A nanobody against a Variovorax PAAR domain protein

A site built from short strands and loops poses a mixed chemical problem. On this PAAR domain-containing protein from an unclassified Variovorax, glycines left the backbone accessible, while nonpolar side chains lay close to positively charged ones. A binder had to cover the greasy surface without stranding polar groups. Every structure here was computed, and every effect on binding was judged from a modelled interface rather than measured.

Target sequence: MHDLPPAERESQLSSGGSGLPVIRVGDKTTHGGFVIEGIDDFKIDGVPVSGVGHKVVCPRCFGVHQIAEGSARTVVHGIPIATESMKTTCGALLIASQKRFCLDPSTILTSRTGQAA

Starting nanobody, the first baseline: QVQLVESGGGLVQPGGRLRLSCAASGFTSKIDVMQWYRQSPGTERELVAAILMSLGITDYGDSVKGRFTISRDNAKTTVYLEMNSLKPEDTATYYCSAFSGERQYWGRGTQVTVSS

In silico complex, binder last:
């Protein structure tokens, strides 16, 4: 008995619906970087999904950076899942390559709250 | 201990080809990403190519897309940069970089000069 609102069920079935697309390993940033880490057993189209604390490389800022923001509502293995437009620790914005699977980012957790540990 | 050693640089004419290699040794953790950067005097270091070692996902700088190809060996300890259709604008010192554990490592660089 799954009590999802009708609008959420419909958006899960259609691409380009409500919410913002989920970030995966390999997705880019506005600094020209990309995500290098994700949850190995939680995948979209065979590619691990990423969240707060997962590593990001940045050609502008150098060094190892992390996804700094994620969904408060969708948490997998204690990791808030990231969407497009969420920030990295160097201030870049994440850009999703897939557009079909989306989350509502209305409540965002940051890495300062310790969820990415 | 940890080393990244670039090789294959040199002098080449416009339209020519070169293949750079970067051999990694001494790493105690898996190498997650290997990259090529380049820098000319008076400019900032820019990303040329990157490869995610686990999944083989690649990325390229806009100015080299379609001309350069990054690849890796089966042991995931060496990466290559095949450079085709070289232009004078590709003249730079090319640096190998690797991400392993919580650190980014750099090689000493190899010079590529494209000139007639």
């Amino acid at each position: 008995m799954h009590d999802l609102p009708p609008a959420e069920r419909e958006s899960q079935l259609s691409s380009g619906g409500s919410g913002l697309p989920v970030i995966r390993v390999g997705d880019k940033t506005t600094h020209g970087g990309f995500v290098i880490e994700g949850i190995d057993d939680f995948k979209i189209d065979g590619v691990p999904v990423s969240g707060v604390g997962h590593k990001v490389v940045c050609p502008r800022c150098f060094g190892v950076h992390q996804i700094a923001e994620g969904s408060a509502r969708t948490v997998v293995h204690g990791i808030p899942i990231a969407t497009e437009s969420m920030k990295t620790t160097c201030g870049a914005l994440l850009i999703a390559s897939q557009k079909r699977f989306c989350l509502d980012p209305s409540t965002i957790l940051t890495s300062r709250t310790g969820q990415a540990a | 201990q940890v080393q990244l050693v670039e090789s294959g640089g040199g002098l080449v004419q416009p339209g020519g080809r070169l293949r750079l290699s970067c051999a990694a040794s001494g790493f105690t953790s898996k190498i997650d990403v290997m990259q090529w950067y380049r820098q000319s005097p008076g400019t900032e270091r820019e990303l040329v190519a990157a490869i995610l070692m686990s999944l083989g996902i690649t990325d390229y700088g806009d100015s080299v897309k379609g001309r350069f190809t990054i690849s890796r060996d089966n042991a995931k300890t060496t990466v290559y940069l095949e450079m085709n259709s070289l232009k004078p604008e590709d003249t730079a010192t090319y640096y190998c970089s690797a991400f392993s554990g919580e650190r980014q490592y750099w090689g000493r660089g190899t010079q590529v000069t494209v000139s007639s």

Residues are numbered sequentially along each chain, without antibody conventions. All substitutions were made in the binder.

With phenylalanine in place of Leu52, the binder was predicted to bind much less readily. The CDR2 leucine had rested against target Ile36. The variant had no reliable pose, so its contacts could not explain the loss.

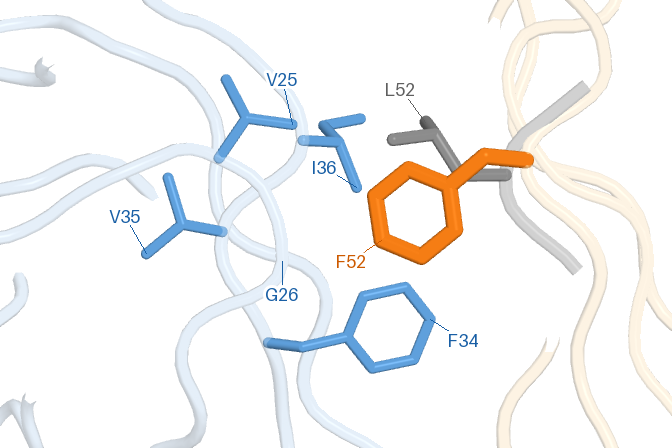
Phenylalanine in place of Leu52 near target Phe34 and Ile36, with the old side chain gray, the new one orange and target residues blue. Dashes in these pictures mark polar contacts in a single prediction; the discussion ignores those that don't recur across predictions.

Given isoleucine in place of Gly101, the complex was expected to form far less readily. This CDR3 glycine had hydrogen-bonded through its backbone to target Lys55, whereas the variant could not be placed with confidence. A branched side chain may have restricted a loop shape that glycine allowed.

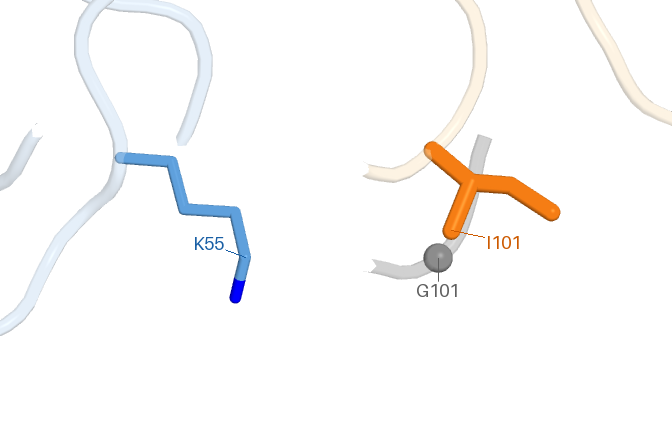
Isoleucine in place of Gly101, with target Lys55.

Against the baseline, the variant with leucine in place of Asp59 ranked lower for predicted binding. The CDR2 aspartate had formed a salt bridge with target Lys28. Leucine lay instead against target Phe34, Val57 and Pro59, in a shifted pose that cost binder Tyr37 and Ala50 their packing. The new nonpolar contacts apparently did not repay the rearrangement.

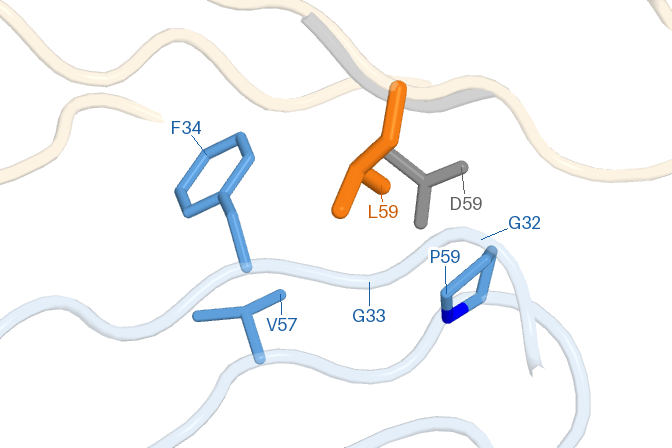
Leucine in place of Asp59 near target Phe34, Val57 and Pro59, with the old binder laid onto the new pose.

Introduced together, phenylalanine in place of Leu55, serine in place of Ile57 and glutamine in place of Arg103 impaired predicted binding. In CDR2, Leu55 had covered target Val25 and Ile57 target Gly26, while Arg103 in CDR3 only grazed target Val64. No dependable pose emerged, and no single substitution could be blamed.

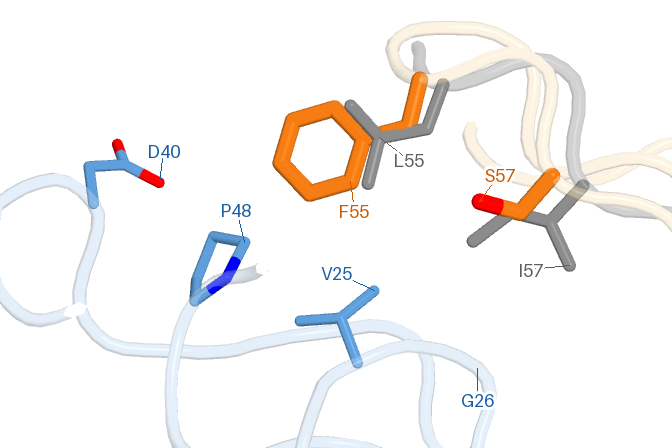
Phenylalanine in place of Leu55 and serine in place of Ile57, near target Val25, Gly26 and Pro48.

For phenylalanine in place of Leu52, valine in place of Phe99 and tryptophan in place of Gln104, the computed call was favorable, and this variant became the baseline. Phe52 extended the leucine's contact with target Ile36 to Val25, Gly26 and Phe34. In CDR3, Val99 kept target Val57 but released Gly63 and Val64. Trp104 gave up the glutamine's hydrogen bond to target Gly63 and spread across Val57, Cys58, Pro59, Phe62 and Gly63. The smaller valine may have made room for this broad ring. Credit belonged to the set, since Phe52 alone had fared badly.

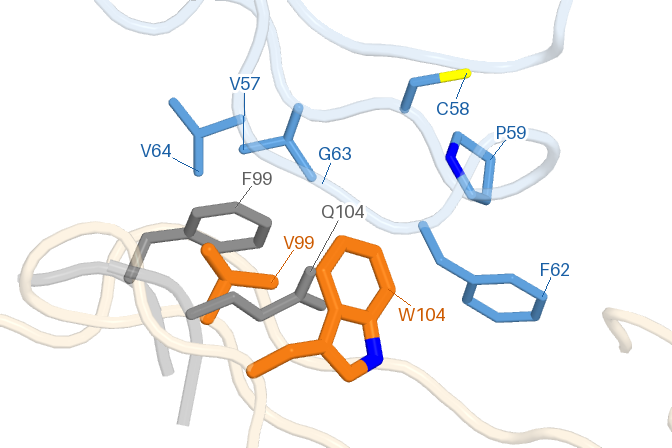
Tryptophan in place of Gln104 and valine in place of Phe99, near target Val57, Pro59, Phe62 and Gly63.

Carrying leucine in place of Phe52, arginine in place of Thr58 and leucine in place of Val99, the binder was predicted to bind much less readily. Leu52 retained only target Ile36. Arg58 made no lasting contact where the threonine's backbone had bonded to target Lys28, and Leu99 merely brushed the surface where valine had packed against target Val57. The pose moved, and thinner contact at all three positions probably contributed to the loss.

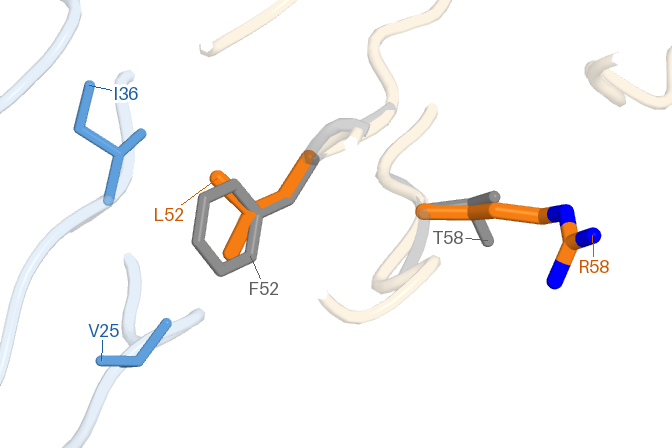
Leucine in place of Phe52 and arginine in place of Thr58, with target Val25 and Ile36 and the old binder laid onto the new pose.

With proline in place of Asp59, the complex was expected to form more readily, and the substitution was kept. Proline surrendered the salt bridge to target Lys28 and settled against target Gly26. In the shifted pose, binder Gln35 and Tyr37 reached target Phe34, and Tyr37 moved its hydrogen bond from the backbone of target Pro59 to that of Gly32. The ring's constraint on the backbone may have favored this seating, in which the aspartate's charge proved dispensable.

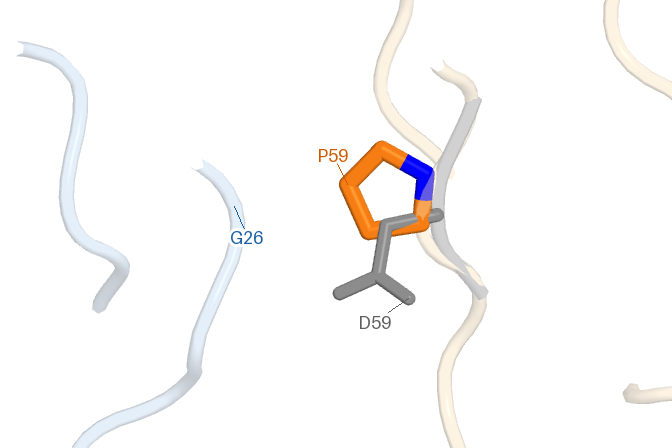
Proline in place of Asp59 beside target Gly26, with the old binder laid onto the new pose.

The variant with tyrosine in place of Gln35, leucine in place of Ala50 and aspartate in place of Glu102 ranked far below the baseline for predicted binding. Position 35, in CDR1, left target Phe34 for Val57, while position 50, in CDR2, stayed on Phe34. In CDR3, Asp102 scarcely reached the glutamate's salt-bridge partner, target Lys55. Binder Val33 and Tyr37 also lost Phe34, suggesting crowding around that ring.

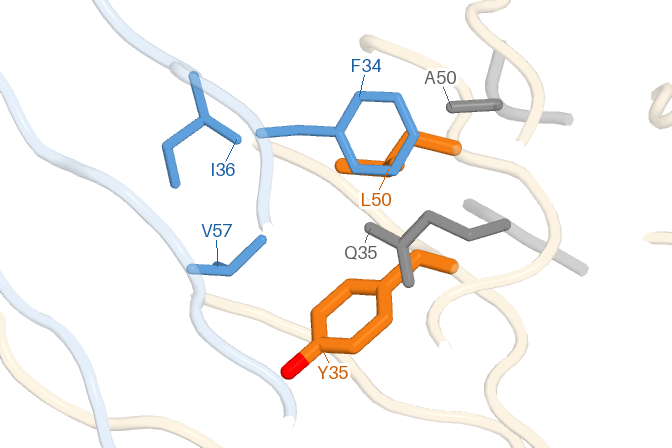
Leucine in place of Ala50 and tyrosine in place of Gln35, near target Phe34 and Val57.

Swapped into the baseline, glutamine in place of Pro59 sharply impaired predicted binding. It exchanged proline's contact with target Gly26 for packing on Lys28 and Phe34 and hydrogen bonds to the backbone of Gly32 and Gly33. However, the pose shifted, binder Gln35 and Tyr37 left Phe34, and Tyr37 lost its bond to Gly32. Richer local contacts seemingly mattered less than the seating of the whole binder.

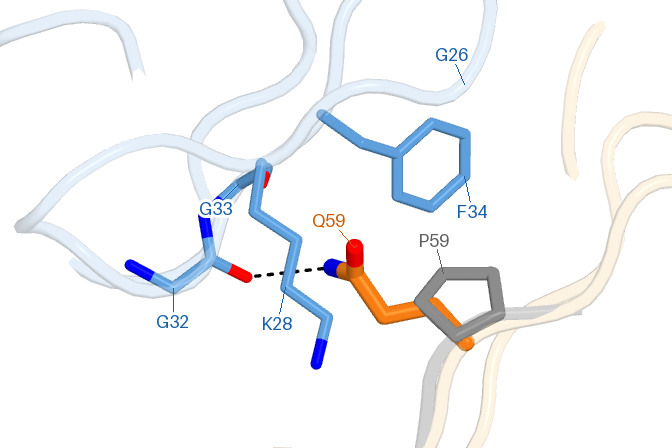
Glutamine in place of Pro59 near target Lys28, Gly32, Gly33 and Phe34, with the old binder laid onto the new pose.

For aspartate in place of Glu102 alone, the computed call was neutral, and glutamate stayed. Either carboxylate formed the salt bridge with target Lys55, so the shorter chain was probably not the main fault in the earlier triple substitution.

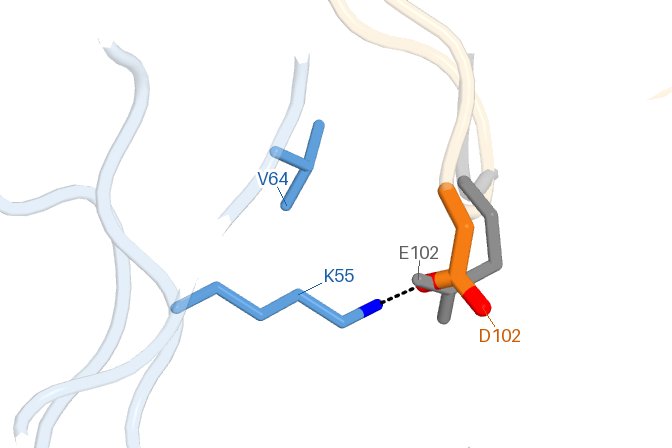
Aspartate in place of Glu102, with target Lys55 and Val64.

With isoleucine in place of Gln35, the binder was predicted to bind more readily, giving a new baseline. Both residues touched target Phe34, but a hydrocarbon plausibly suited the ring better than an amide needing hydrogen-bond partners. Binder Val33 and Tyr37 came off Phe34, while binder Asp62 gained a salt bridge with target Lys28 and Gly101 regained its backbone bond to target Lys55.

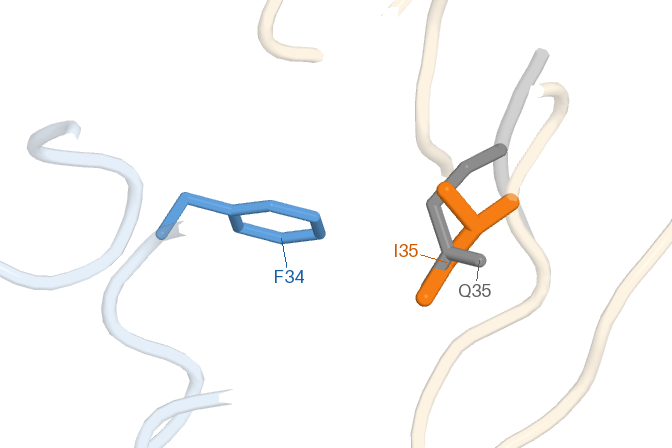
Isoleucine in place of Gln35, against target Phe34.

Given glutamine in place of Ile35, aspartate in place of Pro59 and serine in place of Glu102, the complex was expected to form far less readily. The pose shifted, position 35 left target Phe34, and Asp59 lay against that ring, whereas proline had been grazing target Gly26. Ser102 reduced the salt bridge with target Lys55 to a hydrogen bond. Undoing two earlier gains could account for the loss, leaving serine's share uncertain.

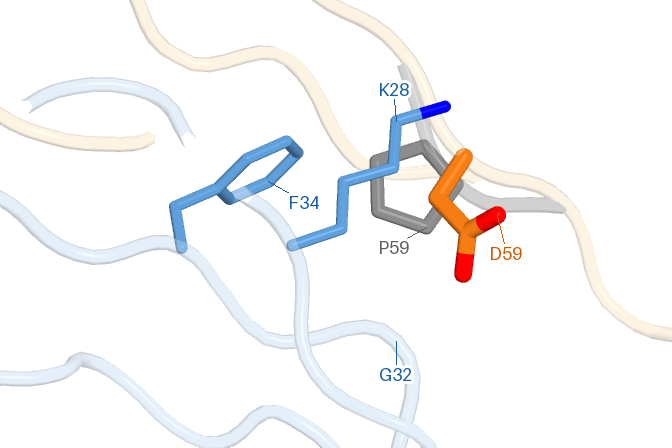
Aspartate in place of Pro59 near target Lys28, Gly32 and Phe34, with the old binder laid onto the new pose.

The variant with proline in place of Ala50, isoleucine in place of Val99 and tyrosine in place of Gly101 ranked far lower for predicted binding. Position 50 still met target Phe34, and position 99 moved from target Ile36 to Val57. Tyr101 lost the glycine's bond to target Lys55 and found no stable replacement. This echoed the earlier loss at position 101, although the substitutions could not be separated.

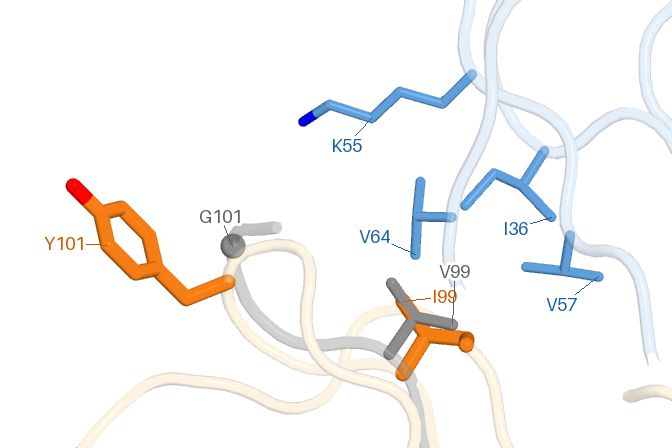
Isoleucine in place of Val99 and tyrosine in place of Gly101, near target Ile36, Lys55 and Val57.

Placed in the baseline, aspartate in place of Arg103 left predicted binding about the same and was not retained. Both side chains only skimmed target Val64, so the reversed charge presumably lay too far out to matter.

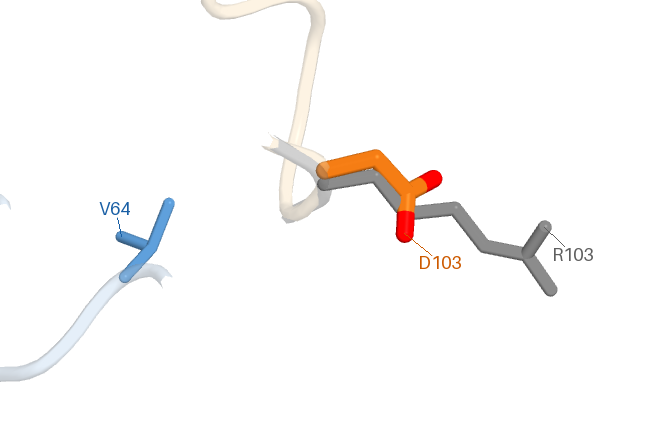
Aspartate in place of Arg103, with target Val64.

For tryptophan in place of Ala50, the computed call was strongly unfavorable. The indole added target Lys28 to alanine's contact with Phe34, but binder Ile57 lost target Val25 and binder Tyr60 lost its backbone bond to Lys28. The bulk probably displaced its neighbors.

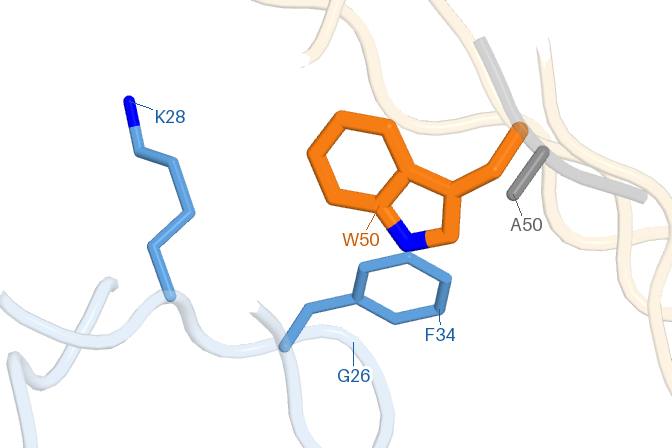
Tryptophan in place of Ala50, near target Gly26, Lys28 and Phe34.

With asparagine in place of Ala50, the binder was predicted to bind much less readily. Contact with target Phe34 persisted, and binder Val33 joined it, so the contacts did not explain the loss. The space may have suited only a small nonpolar group.

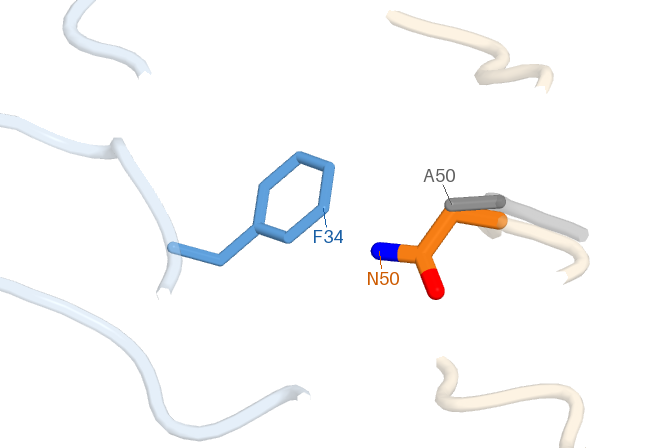
Asparagine in place of Ala50, against target Phe34.

The best design carried Ile35, Phe52, Pro59, Val99 and Trp104. It ranked far above the start for predicted binding, with a confidently modelled interface.

Final sequence: QVQLVESGGGLVQPGGRLRLSCAASGFTSKIDVMIWYRQSPGTERELVAAIFMSLGITPYGDSVKGRFTISRDNAKTTVYLEMNSLKPEDTATYYCSAVSGERWYWGRGTQVTVSS

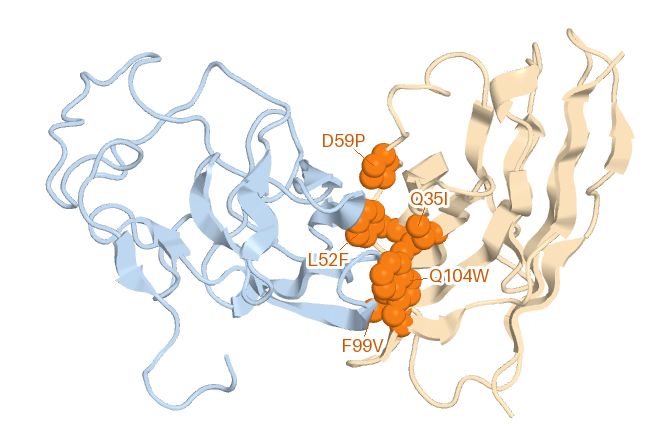
The final complex, with the target pale blue, the binder pale orange and side chains that differ from the start as orange spheres.

The predictions favored a closely fitted nonpolar cover for target Phe34, supplied by binder Ile35, Leu47, a small Ala50 and aromatic Phe52, which also reached target Val25 and Ile36. They favored proline at binder position 59, and Phe52 in company with compact Val99 and broad Trp104, the latter lying over target Val57, Cys58, Pro59 and Gly63. Around this core, binder Glu44, Asp62 and Glu102 paired with target Arg60, Lys28 and Lys55, respectively, with either acid serving at 102. Binder Tyr37 bonded to the backbone of target Gly32, while position 103 tolerated either charge. The predictions disfavored larger or polar residues at 50, bulky replacements for Gly101, and substitutions that gained local contacts by unseating their neighbors.